Mutating a nanobody against a Thermodesulfobacteriota cytotoxin

The target is a cytotoxin from Thermodesulfobacteriota, possibly a single domain of it: MDSKRTKAFKSLFNNLPDNIKESARKQYKVFLENQSHPSLRRKQVGSTRNNRFKVYEVTICMGYRATYFRDEDVYVWFWIGTHDSFDKRY

The starting nanobody, numbered sequentially rather than by an antibody scheme, is: QVQLVESGGGLVQAGGSLRLSCAASGRTSSLDTMGWFRQAPGKERESVAAIILDIDSAHYADSVKGRFTISRDNSKNTVYLQMNSLKPEDTAVYYCAAASDFIDWYLGRPAYWGQGTQVTVSS

A model of the two together, with the target as the first chain:
């Protein structure tokens, strides 16, 4: 597994409250152990116009989400934030 | 605020190769993703290849994997698409595109587009 974080993701993460950062680190450890773990509540964020990007959303904690896209064994985390800011972007 | 100038299209026989170039100018430091879309007559525009600039991560549509390679020069202001083993179904207008946010690329709505260059692959 090759897991990468974009500059945008790193910037968003660094601006999170400390307790949310800790929840994100915990959920990332869970993700590394089992990408299908129920606490992640992983779901695919699909688009018919660009289906070659398999984009997934995972739950960090109440009100917070993170997204990555998967290309074979490469995982690229590109966004993290609140559910409300997720709706604004998507 | 960003201009994209592309070149390298043309007519080629099936099995042949072409190399597209896209030079970016302006506020290029804000860009997250660059690459190509293509649109064949009567079809929706589709992403062909993309590179996430800050991590040098290249990604391809399944239909072109193993045949097309996206790359860039050391300046990171120019990207290339090497197209090998071309097929008639690759015939399309190819557009260079750039986005400041991967989300916009994923949604098929990058903010910046080149003029398009025709690629025609004859049988």
């Amino acid at each position: 597994m090759d897991s990468k974080r974009t500059k945008a993701f790193k910037s968003l993460f660094n601006n999170l409250p400390d307790n949310i950062k800790e929840s994100a680190r915990k959920q990332y450890k869970v993700f590394l152990e089992n990408q299908s773990h129920p606490s992640l509540r992983r779901k695919q964020v699909g688009s018919t116009r660009n289906n070659r990007f398999k984009v997934y959303e995972v739950t960090i904690c109440m009100g917070y989400r993170a997204t990555y896209f998967r290309d074979e064994d490469v995982y690229v985390w590109f966004w993290i934030g609140t559910h409300d800011s997720f709706d604004k972007r998507y | 605020q960003v201009q994209l100038v592309e070149s390298g299209g043309g007519l080629v026989q099936a099995g042949g190769s072409l190399r597209l170039s896209c030079a970016a100018s302006g506020r290029t430091s804000s860009l997250d993703t660059m690459g190509w879309f293509r649109q064949a007559p009567g079809k929706e525009r589709e992403s062909v290849a993309a590179i996430i600039l800050d991590i040098d991560s290249a990604h391809y549509a399944d239909s072109v994997k193993g045949r097309f390679t996206i790359s860039r020069d050391n300046s990171k202001n120019t990207v290339y698409l090497q197209m090998n083993s071309l097929k008639p179904e690759d015939t399309a207008v190819y557009y260079c595109a750039a986005a400041s946010d991967f989300i916009d690329w994923y949604l098929g709505r990058p903010a910046y587009w080149g003029q398009g260059t025709q690629v025609t692959v004859s049988s």

Every structure and binding effect described here is predicted by computation, not measured.

Once W105F/L107F is in CDR3, affinity is predicted to be higher. Either ring at 105 rests against target F53. The binder's L107 only grazes target R89, whereas F107 reaches target F86 and Y90. That new aromatic contact plausibly outweighs the links that binder H59 and K65 lose to target D71, though the two mutations are not separated. This mutant becomes the working design.

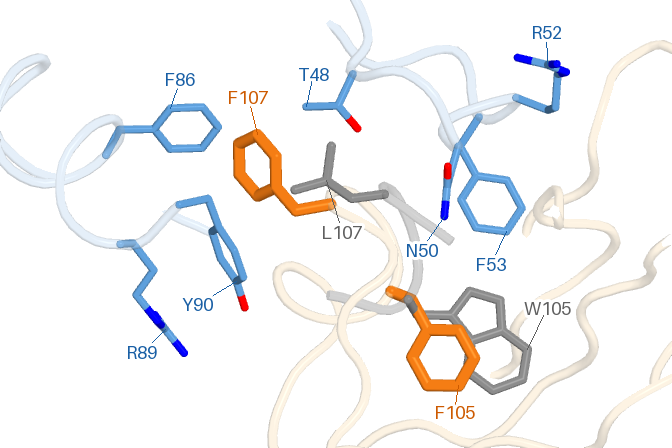
W105F/L107F near target F53, F86 and Y90, with old side chains gray, new ones orange and target residues blue. Dashes in these pictures mark polar contacts in a single prediction; the discussion ignores those that don't recur across predictions.

Predicted binding after D32Y/Y106I is much weaker. In CDR1, Y32 turns a marginal contact with target K7 into a real one. In CDR3, Y106 lies against target N51, F53 and V55 and hydrogen-bonds to N51. Isoleucine keeps F53, adds F78 and bonds to N51 through its backbone, but leaves V55. A branched chain may fit here less well than a flat ring. Neither mutation is kept.

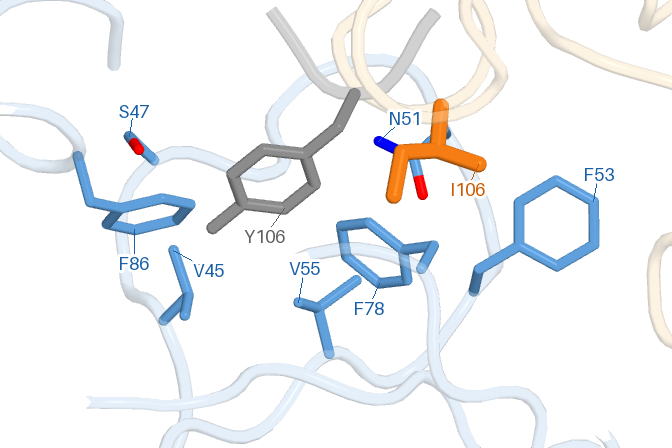
Y106I with target N51, F53, V55 and F78.

Next is I103G/F107L, both in CDR3. It is expected to hurt binding badly. Binder I103 covers target F78, W79, F86 and Y90, while glycine hardly reaches that surface. L107 holds target Y90 but lets go of F86. Both mutations withdraw nonpolar surface from one aromatic patch, and glycine may also loosen the loop. The working design stands.

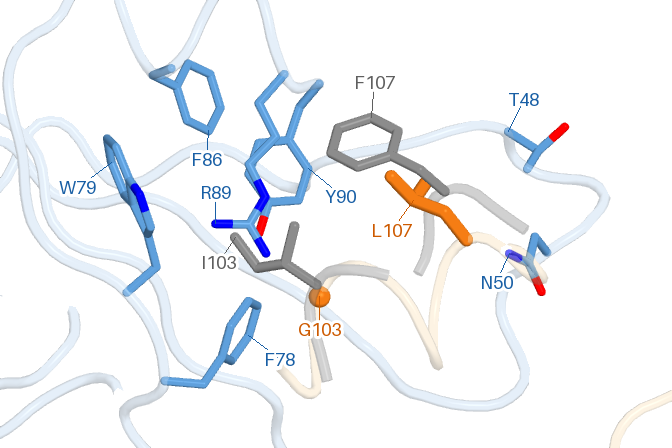
I103G/F107L beside target F78, W79, F86 and Y90.

With D54S/F105W in the sequence, modelled affinity is about unchanged. Serine at CDR2 position 54 meets target K7 as aspartate does, which suggests the charge is dispensable. W105 has no lasting target contact, while F105 touches target F53, so that contact seems to matter little. The mutant is not adopted.

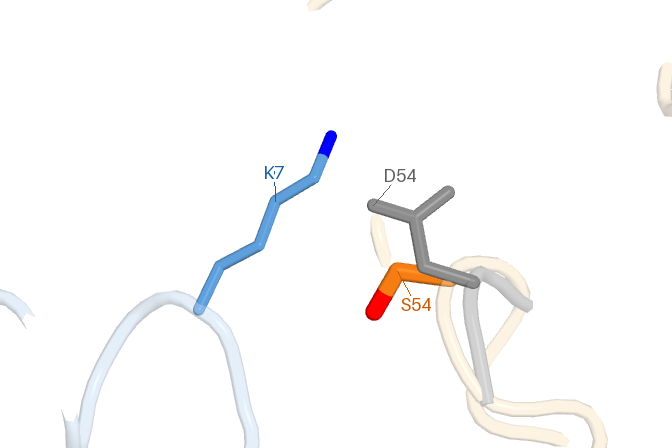
D54S next to target K7.

Computed binding after I55D/F102V is far weaker. In CDR2, I55 leans on target K4 and forms a backbone hydrogen bond with it; aspartate barely reaches K4 despite the opposite charge. In CDR3, F102 sits among target F53, F69 and F78, but valine only brushes T6, and the binder shifts. Losing the ring from that aromatic cluster is a likely cause. Both mutations are dropped.

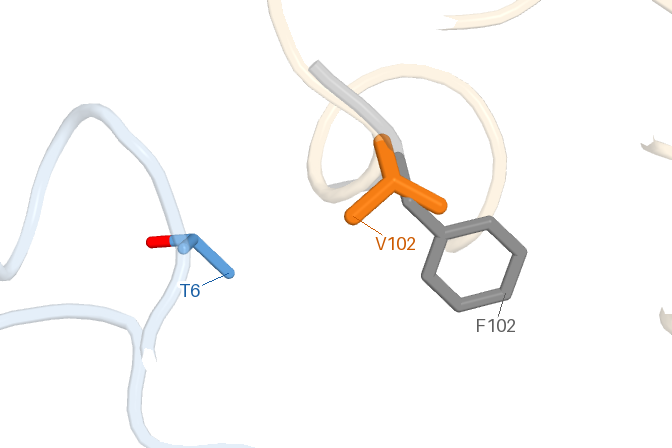
F102V and target T6, with the old binder laid onto the new pose.

Consider A50N/D56E, both in CDR2. It is predicted to hurt binding severely. Binder A50 sits against target F53, and binder D56 is only just in reach of target D71. The mutant has no reliable placement, so its contacts cannot be read. Asparagine may be too large or too polar beside F53. The working design stays.

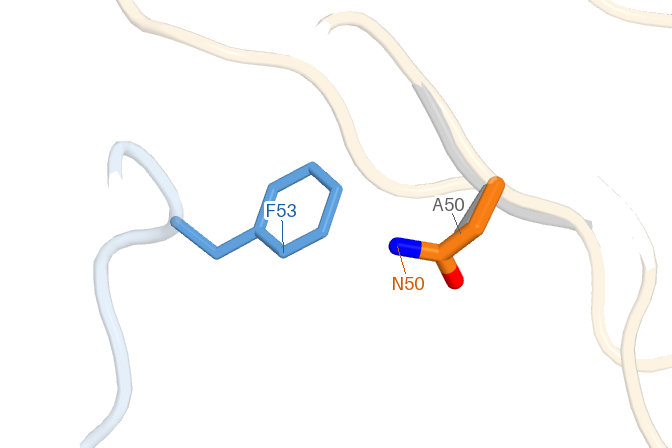
A50N near target F53, with the mutant laid onto the earlier pose.

Once Y106V/G108V is in CDR3, affinity is expected to be much lower. The binder moves: V106 touches target T48 in place of the tyrosine's N51, F53 and V55, and V108 meets target R89 where glycine skimmed N50. Valine probably cannot fill the ring's space, and it may restrict the backbone at 108. The mutant is set aside.

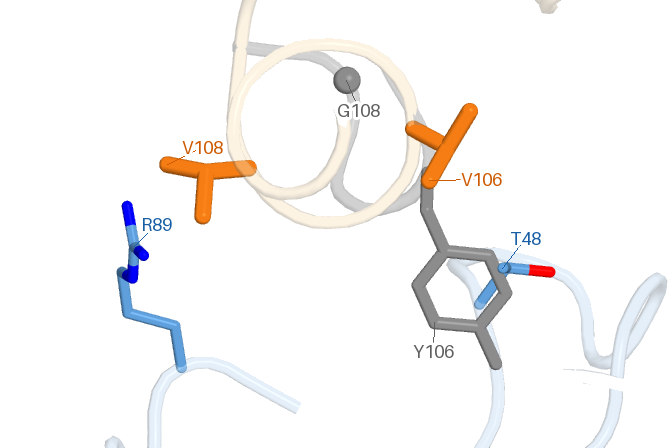
Y106V/G108V with target T48 and R89, the old binder laid onto the new pose.

Binding after A50L/S57Y, both in CDR2, is modelled as far weaker. L50 still touches target F53. Y57 goes well beyond serine's faint contacts, lying against target F69, D71 and V74 and hydrogen-bonding to D71. But the pose shifts, and framework E46 loses its salt bridge to target R52. The added bulk may push the binder out of place. Neither mutation is carried forward.

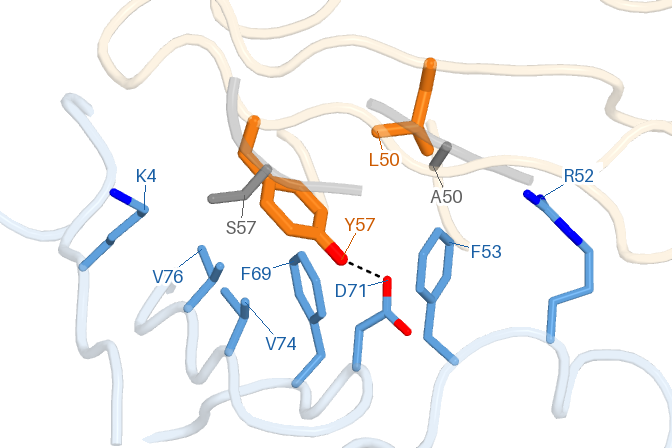
A50L/S57Y among target F53, F69, D71 and V74.

Now take H59W/F102L. It is computed to hurt binding greatly. H59 in CDR2 touches target F53 and F69 and hydrogen-bonds to the target's K54 backbone, while F102 shares those two rings and adds F78. No dependable complex emerges for the mutant. Tryptophan may crowd the cluster, or leucine may underfill it. The working design is retained.

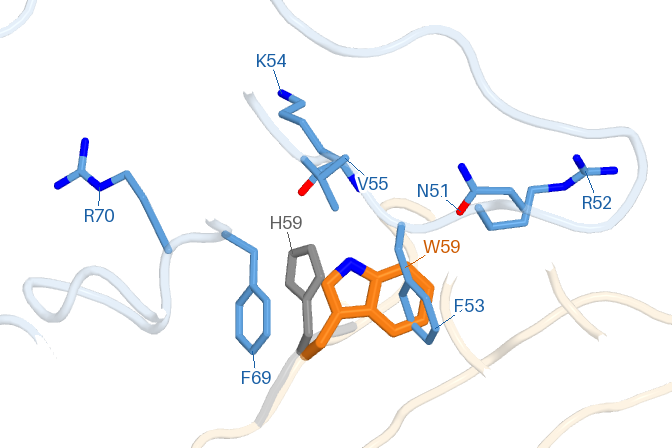
H59W near target F53, K54 and F69, with the mutant laid onto the earlier pose.

With I52L/S57L/Y106I/F107M in place, predicted affinity is much lower. In CDR2, L52 keeps target T6 but loses F69, while L57 picks up F69 and V76. I106 touches target F53, V55 and F78, and M107 adds target V45 and G46 to F86 and Y90. These ample contacts do not explain the drop, although two CDR3 rings are gone. All four mutations are discarded.

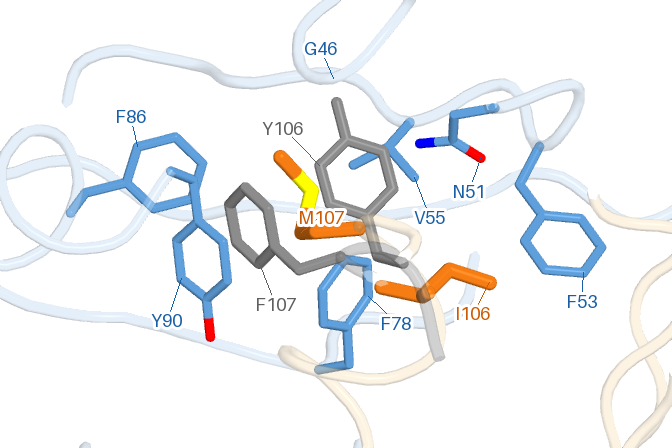
Y106I/F107M with target G46, F53, V55, F78, F86 and Y90.

Expected binding after A58T/F107L is weaker. The backbone of A58 in CDR2 hydrogen-bonds to target D71, which T58 scarcely contacts. L107 leaves target F86 and Y90 for a light touch on target S47 and T48, and binder D104 and R109 also lose Y90. Leucine again seems a poorer partner for the aromatic patch, though T58 may share the cost. The mutant is not kept.

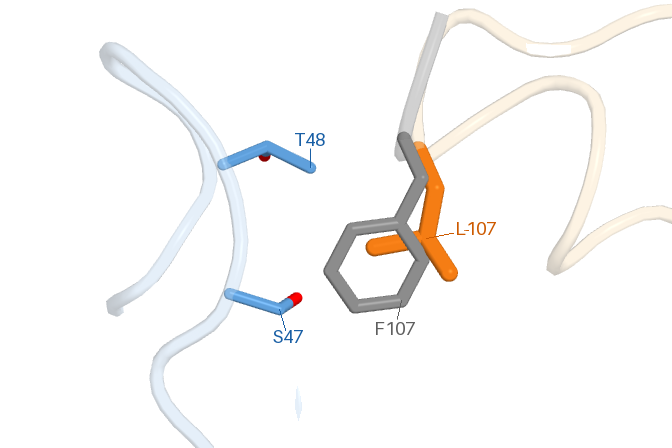
F107L with target S47 and T48, the old binder laid onto the new pose.

Next comes D32N/I103A. It is predicted to help binding. Position 32 remains peripheral, near target K7. A103 retains target F78 and W79 while giving up F86 and Y90. Binder Y106 trades its hydrogen bond to target N51 for bonds to target V45 and S47, and F107 now also reaches target V45, T67 and F78. Unlike glycine, alanine may hold its place while letting CDR3 settle, though N32 could contribute. This is the new working design.

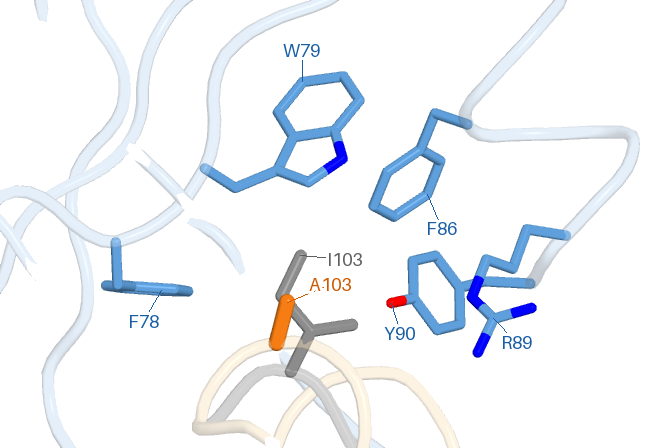
I103A beside target F78, W79, F86 and Y90.

Once D101N/F107W is in CDR3, computed affinity is essentially the same. Either residue at 101 rests against target A8, so its charge appears unimportant. W107 keeps target T67, F78, F86 and Y90 and exchanges V45 for W79. The patch seems to accept a larger ring without rewarding it. The working design is unchanged.

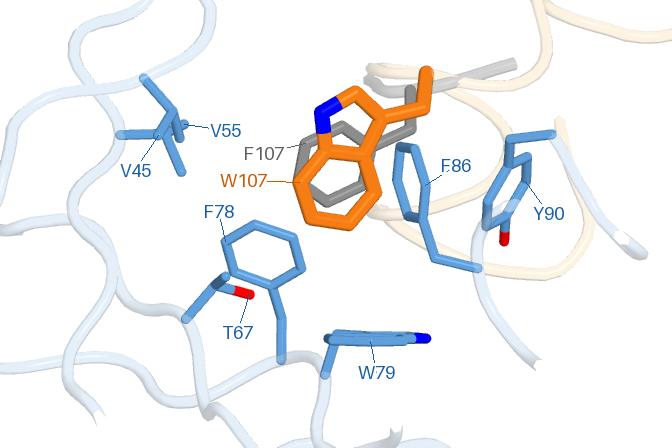
F107W among target V45, T67, F78, W79, F86 and Y90.

Predicted binding after F102W/F105S is far weaker, and the mutant cannot be placed with confidence. F105 has only light contact with target N50 and F53, whereas F102 is lodged among target F53, F69 and F78. With valine and leucine also appearing in much weaker mutants, position 102 may need phenylalanine's particular size, but serine could also unsettle the loop. Both mutations are dropped.

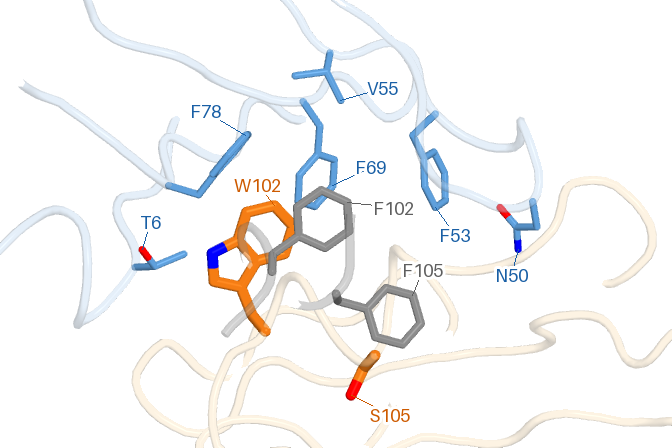
F102W/F105S near target N50, F53, F69 and F78.

Consider I55M/S57E/Y106L/F107D. It is expected to hurt binding heavily, and no trustworthy pose is found. The mutations alter CDR2 contacts with target K4 and V76, remove the Y106 ring from target F53 and V55, and put a charge where F107 meets target F78, F86 and Y90. Burying aspartate there is probably costly, though no single cause is isolated. The working design holds.

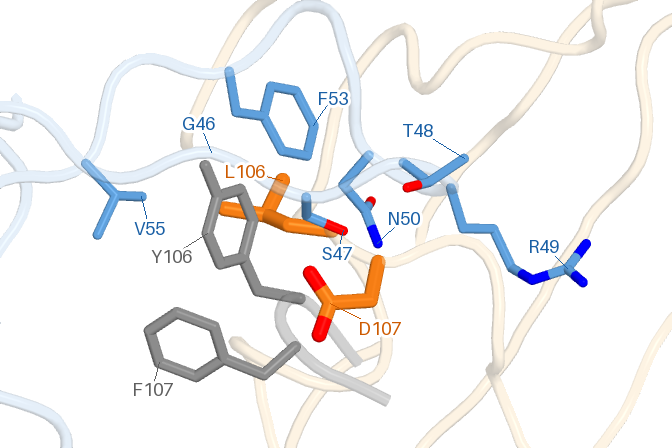
Y106L/F107D near target G46, S47, N50, F53 and V55, with the mutant laid onto the earlier pose.

With I55V/S57A/Y106F/R109G in the sequence, modelled affinity is higher. Binder V55 keeps its backbone bond to target K4 and adds T6, and A57 touches target V76 as serine does. F106 loses the tyrosine's hydrogen bonds to the target backbone at V45 and F53 but keeps its packing, suggesting that the ring matters more than the hydroxyl. R109G in CDR3 removes a positive charge close to target R49, plausibly relieving repulsion. All four are carried forward, with the credit shared.

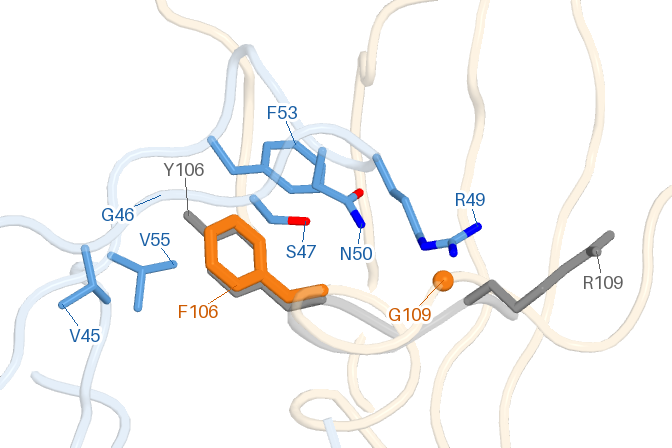
Y106F/R109G with target S47, R49, N50, F53 and V55.

Binding after A50I/A57T/A103P/G108P is predicted to be much weaker. I50 still meets target F53, and T57 gains a hydrogen bond to target K4. P103 swaps target W79 for Y90, and P108 loses glycine's backbone bond to target R49. The binder shifts, and its framework loses contacts with target N50 and R52. Rigid prolines and extra bulk at 50 are both plausible causes. The mutant is not adopted.

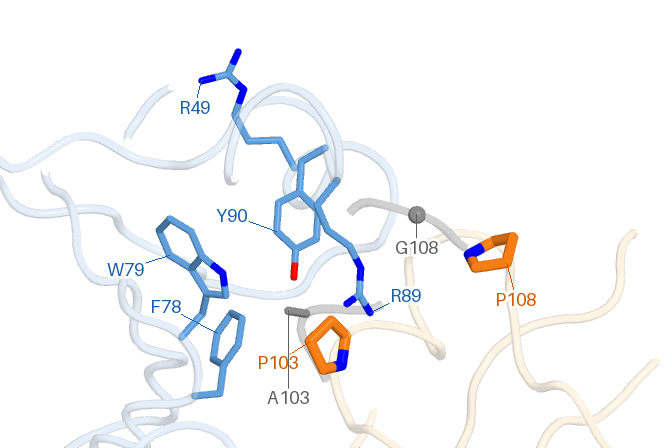
A103P/G108P near target R49, F78, W79 and Y90.

The best design carries D32N/I55V/S57A/I103A/W105F/Y106F/F107 with R109G, where F107 replaces the starting leucine. It has a confidently modelled interface and is predicted to bind far better than the start: QVQLVESGGGLVQAGGSLRLSCAASGRTSSLNTMGWFRQAPGKERESVAAIILDVDAAHYADSVKGRFTISRDNSKNTVYLQMNSLKPEDTAVYYCAAASDFADFFFGGPAYWGQGTQVTVSS

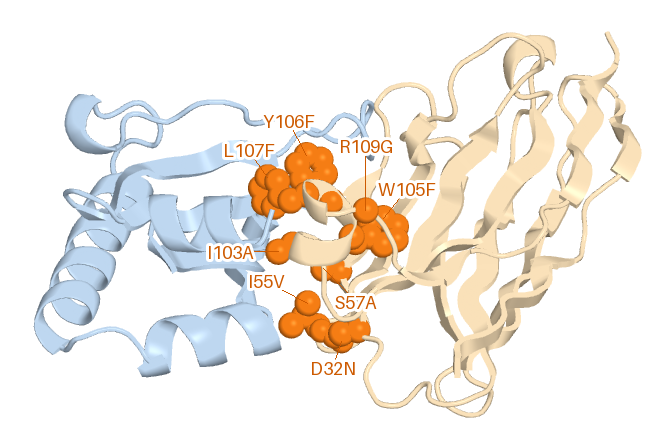
The final complex, with the target pale blue, the binder pale orange and side chains that differ from the start as orange spheres.

The predictions favor three CDR3 rings on this target's nonpolar face: phenylalanine at 102 among target F53, F69 and F78; phenylalanine or tyrosine at 106 against target F53 and V55; and phenylalanine or tryptophan at 107 against target F78, F86 and Y90. They favor small residues nearby, with alanine at 50, 57 and 103 and glycine at 108. In CDR2, I52, H59 and a branched nonpolar residue at 55 meet target T6, F69 and K4. Salt bridges line the edge, from binder E46, D62 and D104 to target R52, K54 and R89, respectively.

The predictions argue against replacing the rings with aliphatic or charged side chains, enlarging position 50, putting glycine or proline at 103, restricting 108, and leaving a positive charge near target R49. Since every mutant combines mutations, each of these preferences remains an inference.